User: The target is the L,D-TPase catalytic domain-containing protein from Acidithiobacillus.
Target sequence: MLFGALDFLATNSGKWILHSLTNTGVPGANTPNGTWAVYARFPSTRMTGCFPHGECYNDPDVRFVNYFWDGRAVHYFPRLAYGFRQSNGCVELPLKAAQRAYGMIHIGTPVTVMP
Starting antibody Fv, with heavy (HC) and light (LC) chains each numbered sequentially: VH: QVQLVQSGGGLVKPGGSLRLSCAASGFTFSDYYMSWIRQAPGKGLEWVSDIDPGGNRKEYADFVKGRLTISRDNVKNSMYLHMNSLRVEDTAVYYCARGDEKYVVWGQGTLVTVSA VL: EIVMTQSPGTLSLSPGETATLSCRASQMLYSYSLAWYQQRRGQAPRLLIYGTTYRATDTPDRFRGSGSGTDFILTISRLEPEDFAVYYCQYAEEDPTTFGQGTKLEIK

Predicted structure:
């Protein structure tokens, strides 16, 4: 699985099989570049945190969650638009992309984040 | 200046065919799910079909399966609804919309009337 | 499948009053996939609220969404003449999206 700052791309043996706009972390809460193995998956989970500017959130029932690094996950979250940095470090997808990605990902699936 | 401009529609007899068109501008069309939603006169909104960014995954409401076909042309930034074997109950305003779960951008609507 | 039932069917109020519109689901929903739309006569629908509580671009702050589980509410404070329209709730999940049947908010 390969992720850019603006695009989510899934591969199977070098072929792209899922393409979607995505969101990554705001300045001060970067989504870390590198390759990370998915270590936890939840159909639904609570997410909490605070942005660098101090705004905090407590989001119950966040859907289709795949954690890959230090509380960062690939997951669904509803936004008016995608394709830019607006999360607290997670890779956020639109609903159908997140749902499809969740069906493809398993524990140990590599997630590559690129600049 | 993000917009969806619809064309096509009109009066057709039962069993007839029409093609509805939806032209996109002001955004990267090939990055988005697109949907058709209809509204019979005096009635509520009803989801009809959607298509993924690549045009490879298409879904249809049960009441239209086998009769309506969604497609897209990412070079022309356009989406289509090919309507066949039309029935009186298909009479509605048909909207194209950008989105898969919530519809942020809507076309102006196109009236399809199916009448003997 | 999920059925979205809105009540009341028609709500008659005067400008300046507060409208409370209900949307009930046949089963528990994930609140992040719940949206509200406004449709003025002769116009396409427009997104007002998404994720149960988040206002869309240009949605006035007098529009407020709330609820969880099976019961969701759209509250419109200090009604303006332009707010008299039909309102739809909508739920999306992995399956095709579902709309409620609508609530018509009309001037008394």
């Amino acid at each position: 699985m390969l992720f850019g700052a603006l695009d989510f791309l899934a591969t199977n043996s070098g072929k792209w099989i899922l393409h979607s706009l995505t969101n990554t972390g705001v300045p001060g809460a970067n989504t870390p570049n590198g390759t990370w193995a998915v270590y936890a998956r939840f159909p639904s989970t609570r997410m909490t945190g605070c942005f660098p500017h101090g705004e905090c959130y407590n989001d119950p029932d966040v859907r289709f969650v795949n954690y890959f690094w230090d509380g960062r996950a690939v997951h669904y979250f509803p936004r008016l638009a995608y394709g830019f940095r607006q999360s607290n470090g997670c890779v956020e997808l639109p609903l159908k992309a997140a749902q499809r990605a969740y069906g493809m990902i398993h524990i140990g699936t590599p997630v590559t984040v690129m600049p | 200046q993000v917009q969806l401009v619809q064309s096509g529609g009109g009066l057709v007899k039962p069993g007839g065919s029409l093609r509805l068109s939806c032209a996109a501008s002001g955004f990267t069309f090939s990055d988005y799910y697109m949907s058709w939603i209809r509204q019979a006169p005096g009635k509520g909104l009803e989801w009809v079909s959607d298509i993924d960014p690549g045009g490879n995954r298409k879904e249809y409401a049960d009441f239209v399966k086998g009769r309506l076909t969604i497609s897209r042309d990412n070079v022309k930034n356009s989406m289509y609804l090919h309507m066949n074997s039309l029935r009186v109950e298909d009479t509605a305003v048909y909207y194209c919309a950008r989105g898969d779960e919530k519809y942020v951008v809507w076309g102006q609507g196109t009236l399809v009337t199916v009448s003997a | 499948e999920i059925v979205m039932t809105q009540s009341p069917g028609t709500l008659s109020l005067s400008p300046g009053e507060t409208a409370t519109l209900s949307c009930r689901a046949s089963q528990m929903l994930y609140s992040y996939s719940l949206a509200w739309y406004q449709q003025r006569r002769g116009q396409a629908p427009r997104l007002l609220i998404y994720g149960t509580t988040y206002r869309a671009t240009d949605t006035p702050d007098r529009f407020r969404g709330s609820g969880s589980g099976t019961d969701f509410i759209l509250t419109i404070s200090r009604l303006e003449p332009e707010d008299f329209a039909v309102y739809y709730c909508q739920y999306a999940e992995e399956d095709p999206t579902t709309f409620g049947q609508g609530t018509k908010l009309e001037i008394k």

Advisor: All structures and binding effects discussed here are computed, and none is measured.

User: What does LC Y50L do?

Advisor: It is predicted to impair binding. Leucine at this framework position still meets target P78, R79 and L80, and HC V104 gains contact with L80. Tyrosine's broad ring probably covers that loop better.

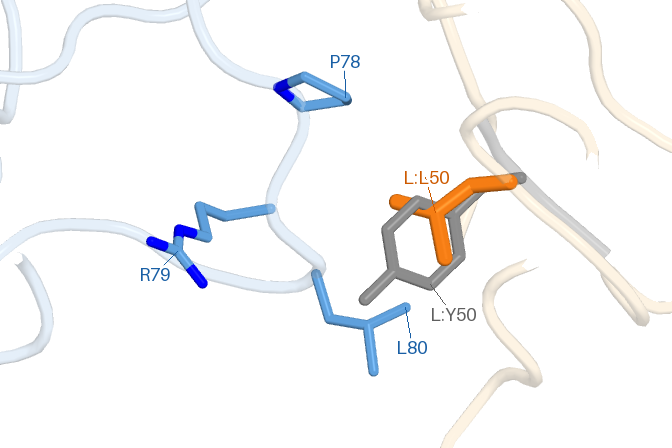
LC Y50L beside target P78, R79 and L80, with the old side chain gray, the new one orange and target residues blue. Only one of the repeated predictions is pictured each time, with dashes for its possible hydrogen bonds; only those that persist from model to model count as bonds in the text.

User: And LC A92W, in CDR-L3?

Advisor: It ranks far lower. The alanine only grazes target L95, and tryptophan leaves no reliable model of the complex, perhaps because it is too bulky.

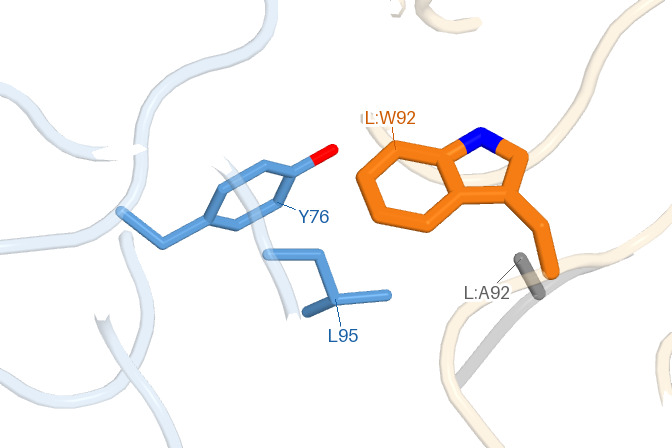
LC A92W laid onto the earlier pose, near target Y76 and L95.

User: What about LC Y50N?

Advisor: The predicted effect is strongly negative, with no dependable pose. A small polar amide presumably replaces the ring's contact with target P78, R79 and L80 even less well than leucine.

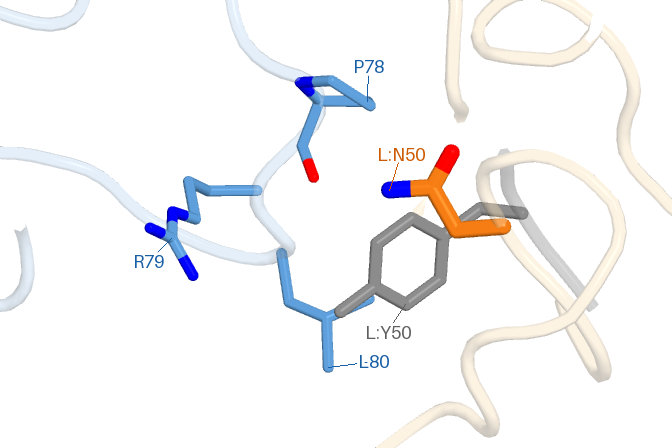
LC Y50N with target P78, R79 and L80.

User: How does HC Y33F fare in CDR-H1?

Advisor: It ranks about level, so the starting design remains the reference. Both rings rest against target K96, suggesting that the hydroxyl adds little.

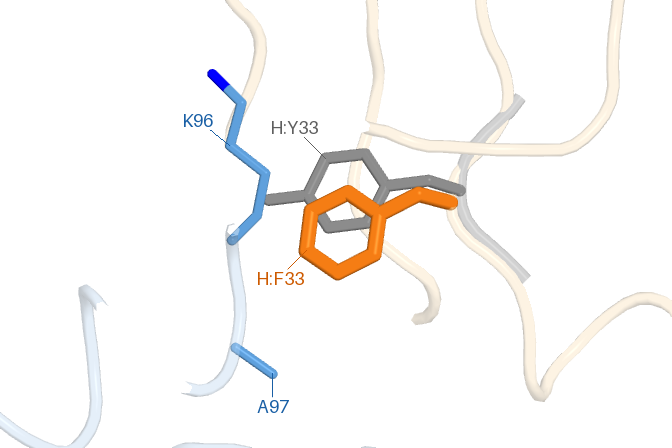
HC Y33F with target K96 and A97.

User: Suppose the step is HC Y33F/D100Y with LC S33A/Y54F.

Advisor: That is expected to hurt badly, and the binder cannot be placed confidently. In the reference, HC D100 hydrogen-bonds to the backbone of target K96, while LC S33 and Y54 only brush the target. Since HC Y33F is neutral alone, D100Y is a plausible but unproven cause.

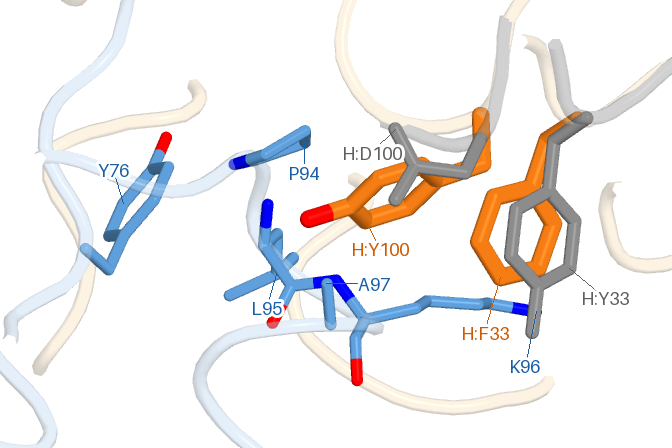
HC Y33F/D100Y laid onto the earlier pose, near target Y76 and P94 to A97.

User: What happens with HC E101R, in CDR-H3?

Advisor: It ranks much lower. The glutamate hydrogen-bonds to target Y76 and lies against L95, whereas arginine yields no trustworthy pose. A longer, positive side chain probably fits poorly this close to target K96.

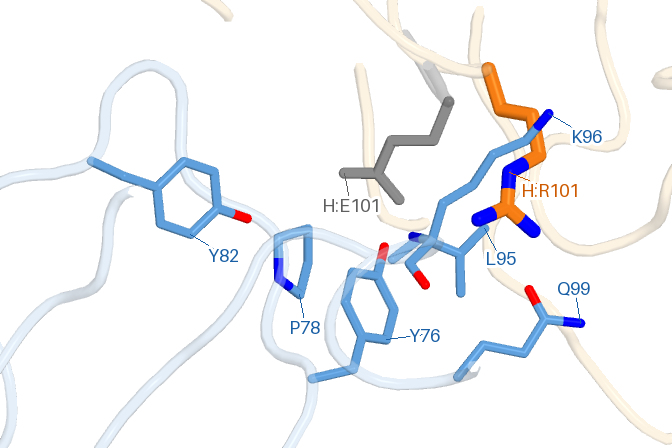
HC E101R laid onto the earlier pose, near target Y76, L95 and K96.

User: And HC D31N/Y103F with LC Y32N/Y54R?

Advisor: This is predicted to improve binding and becomes the reference. HC N31 stays against target L21 without placing a negative charge near D7. LC R54 forms a salt bridge with target D59 and meets F77, both barely reached by the tyrosine. LC N32 gives up its predecessor's hydrogen bond to target D59, gains one to the D61 backbone and keeps its backbone bond to Y76. HC position 103 has no stable contact either way. Better charge matching may explain the gain, but no swap is isolated.

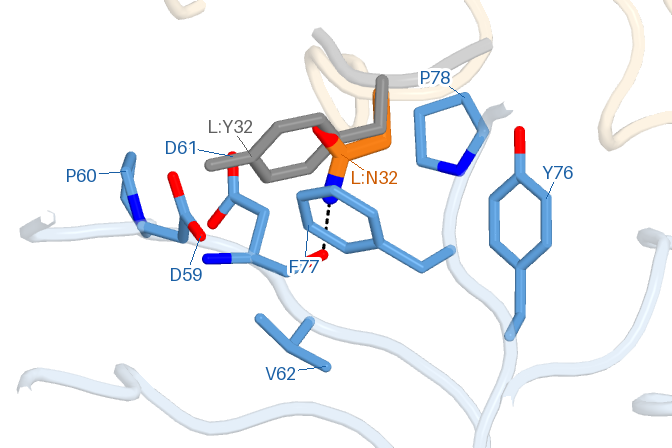
LC Y32N with target D59 to V62 and Y76 to P78.

User: What of HC D100S with LC Y30S/S31T/S33E?

Advisor: The predicted effect is sharply negative, and no credible pose emerges. The swaps alter HC D100 at target K96, LC Y30 against D61 and R63, and LC S31, which hydrogen-bonds to D61. LC E33 also adds a charge near target Y76 and L95. Any could contribute.

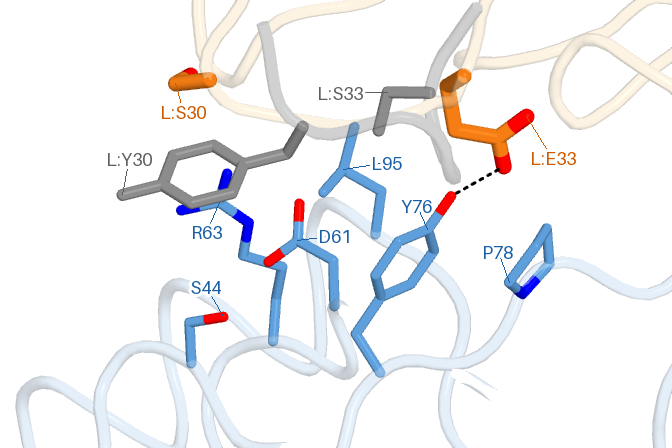
LC Y30S/S33E with target D61, R63, Y76 and L95.

User: How about HC E101D?

Advisor: It ranks higher and is carried forward as the reference. Aspartate keeps the hydrogen bond to target Y76 and the contact with L95. Meanwhile, LC N32 loses its bond to the target D61 backbone, and LC E93 loses touch with L95. The shorter acid may fit more comfortably, but the contacts do not explain the gain.

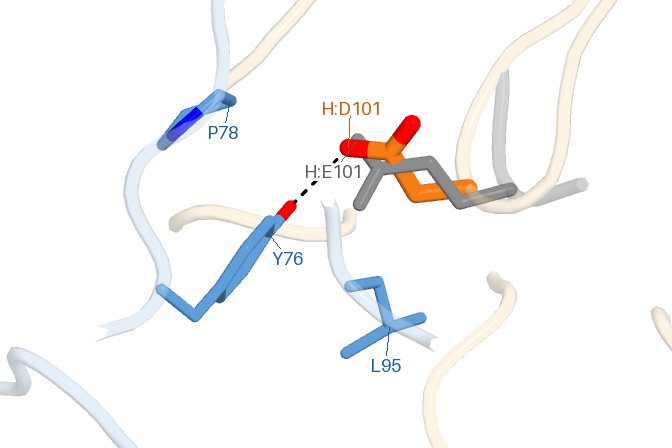
HC E101D with target Y76, P78 and L95.

User: What does LC A92K do?

Advisor: It is expected to hurt considerably. Lysine rests against target L95 but brings a positive charge near K96, and LC Y50 loses contact with R79. Added hydrogen bonds from LC S31 and N32 to target D61 do not compensate. Together with tryptophan, this suggests the position needs to stay small.

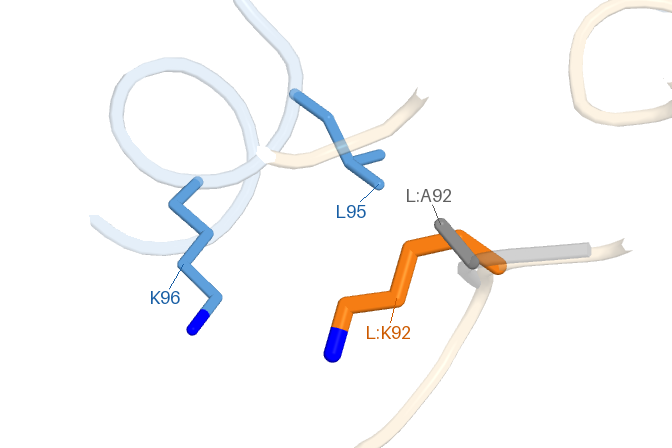
LC A92K with target L95 and K96.

User: And LC D95W, also in CDR-L3?

Advisor: The design ranks far lower. The aspartate has no lasting target contact, while tryptophan reaches target K96 and the pose moves. The new contact may come at the expense of the wider fit.

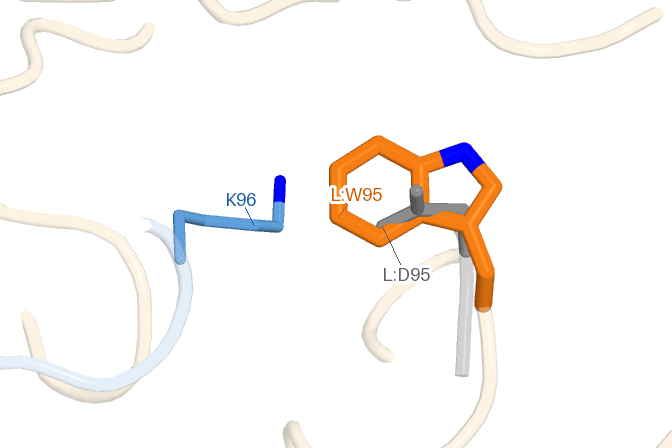
LC D95W with target K96.

User: What about HC E59K with LC Y30F/N32D/R54Y?

Advisor: This step is predicted to impair binding severely. LC D32 gains a salt bridge with target R63, but LC F30 cannot make tyrosine's hydrogen bond to it. LC Y54 reduces the salt bridge with target D59 to a hydrogen bond, and HC position 59 stays out of steady contact. The losses may outweigh the new pairing, though their shares are unknown.

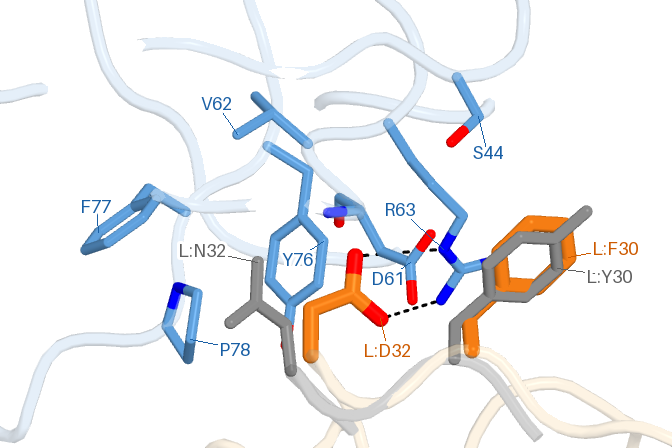
LC Y30F/N32D with target D61, R63, Y76 and P78.

User: How does HC R98P/D101N with LC Y30A/Y50F compare?

Advisor: It ranks well below the reference. LC A30 loses target R63, and LC N32 loses its backbone bond to Y76. HC N101 still hydrogen-bonds to target Y76, and LC F50 still covers P78 to L80. HC P98 drops a faint contact with target L80 and might distort CDR-H3, but no single cause stands out.

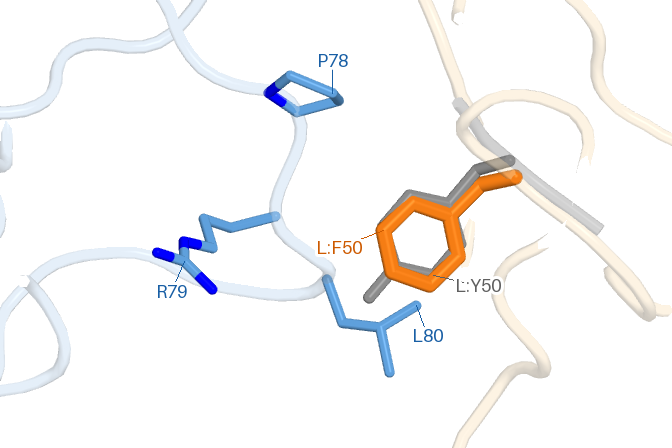
LC Y50F with target P78, R79 and L80.

User: And HC N31Y with LC Y30D/Y50R/T57K?

Advisor: The predicted effect is heavily negative, with the pose unresolved. HC N31 normally meets target L21, and LC T57 skims L80. Replacing the LC rings could put D30 beside target D61 and R50 beside target R79, so charge repulsion is a possible cause.

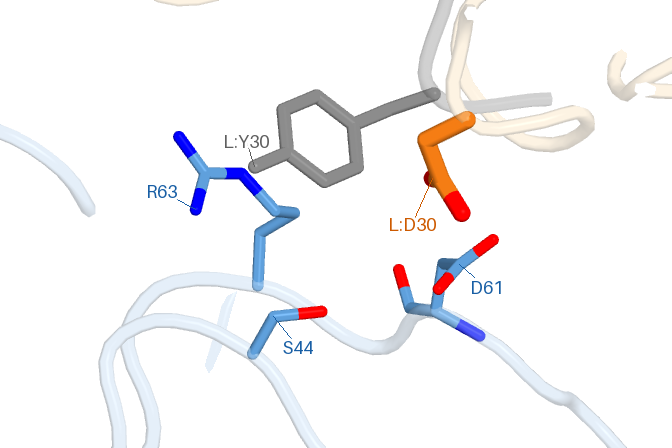
LC Y30D laid onto the earlier pose, near target S44, D61 and R63.

User: What happens with HC K102W, in CDR-H3?

Advisor: It is expected to hurt greatly. Lysine hydrogen-bonds to the backbone of target R79, whereas tryptophan sits against P78 instead. HC V104 also loses target L80, and LC N32 its backbone bond to Y76. Despite new CDR-L1 hydrogen bonds, the bulky ring seems to unsettle this patch.

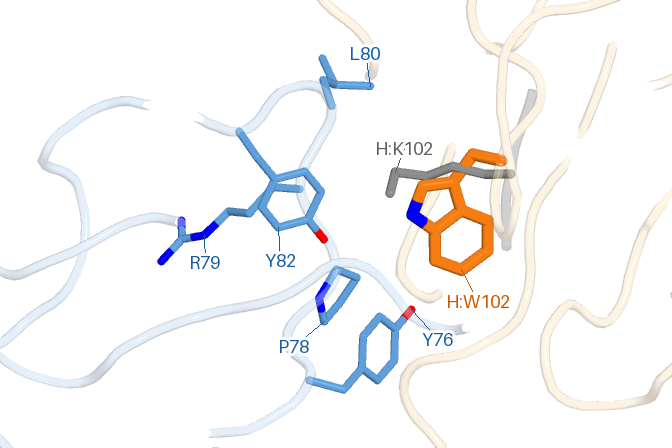
HC K102W with target Y76, P78, R79, L80 and Y82.

User: What about HC Y32K/R57G with LC Y30F/E93V?

Advisor: That ranks much lower. Target R63 loses both the salt bridge from LC E93 and the hydrogen bond from LC Y30, and HC K32 hardly reaches target L21. HC G57 removes a positive charge near target R100, but also the contact there. Weaker pairing with R63 may matter, although it is not isolated.

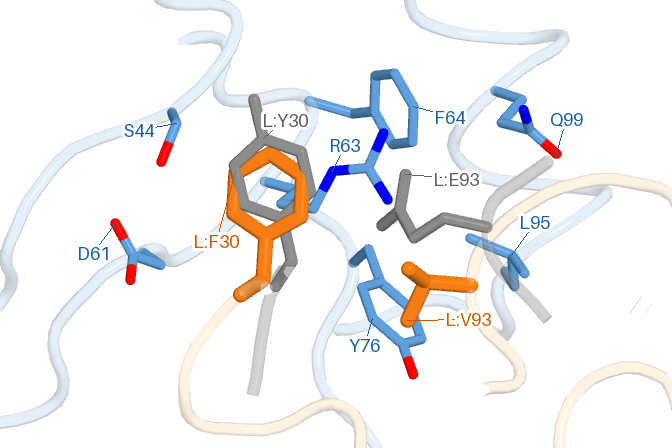
LC Y30F/E93V with target D61, R63, F64 and Q99.

User: And HC N31M/E59W with LC N32L/A92I?

Advisor: It is predicted to impair binding markedly, and no convincing pose results. Hydrophobic groups replace HC N31 by target L21, LC N32 by Y76 and P78, and HC E59, which has no stable contact. Crowding from LC I92 would match the other swaps there, but remains a guess.

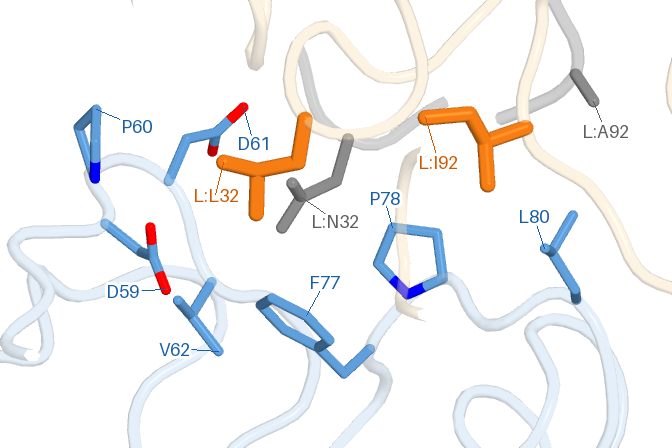
LC N32L/A92I with target D59 to V62, F77, P78 and L80.

User: Which design is best overall, and what does this target want?

Advisor: The best carries HC D31N/E101D/Y103F and LC Y32N/Y54R. It ranks far higher than the start, with a moderately confident predicted interface.
Its sequence: VH: QVQLVQSGGGLVKPGGSLRLSCAASGFTFSNYYMSWIRQAPGKGLEWVSDIDPGGNRKEYADFVKGRLTISRDNVKNSMYLHMNSLRVEDTAVYYCARGDDKFVVWGQGTLVTVSA VL: EIVMTQSPGTLSLSPGETATLSCRASQMLYSNSLAWYQQRRGQAPRLLIYGTTRRATDTPDRFRGSGSGTDFILTISRLEPEDFAVYYCQYAEEDPTTFGQGTKLEIK

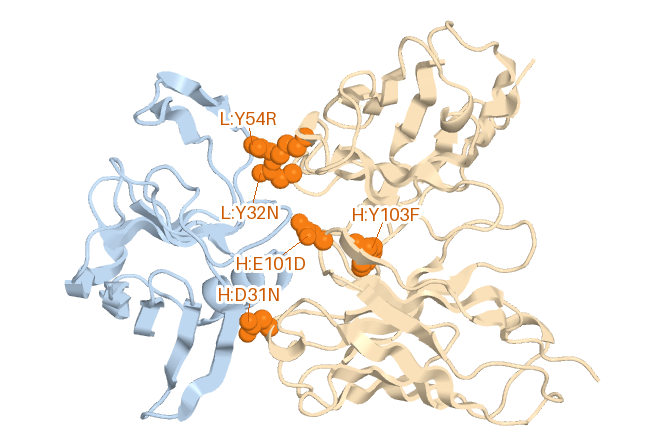
The final complex, with the target pale blue, the binder pale orange and side chains that differ from the start as orange spheres.

The predictions favor a short acid at HC 101 for target Y76, lysine at HC 102 for the R79 backbone, and tyrosine at LC 50 over P78 to L80. Either tyrosine or phenylalanine serves at HC 33 against target K96.

Evidence from combined swaps is less certain. It supports keeping HC D100 at the target L95 and K96 backbone, and LC Y30 and E93 at target R63. It also favors LC R54 opposite target D59, a small amide at LC 32 by Y76, and neutral HC N31 beside Y32 at target L21.

The predictions argue against enlarging LC A92, putting tryptophan at LC 95 or HC 102, removing the ring at LC 50, and adding positive charge near target K96.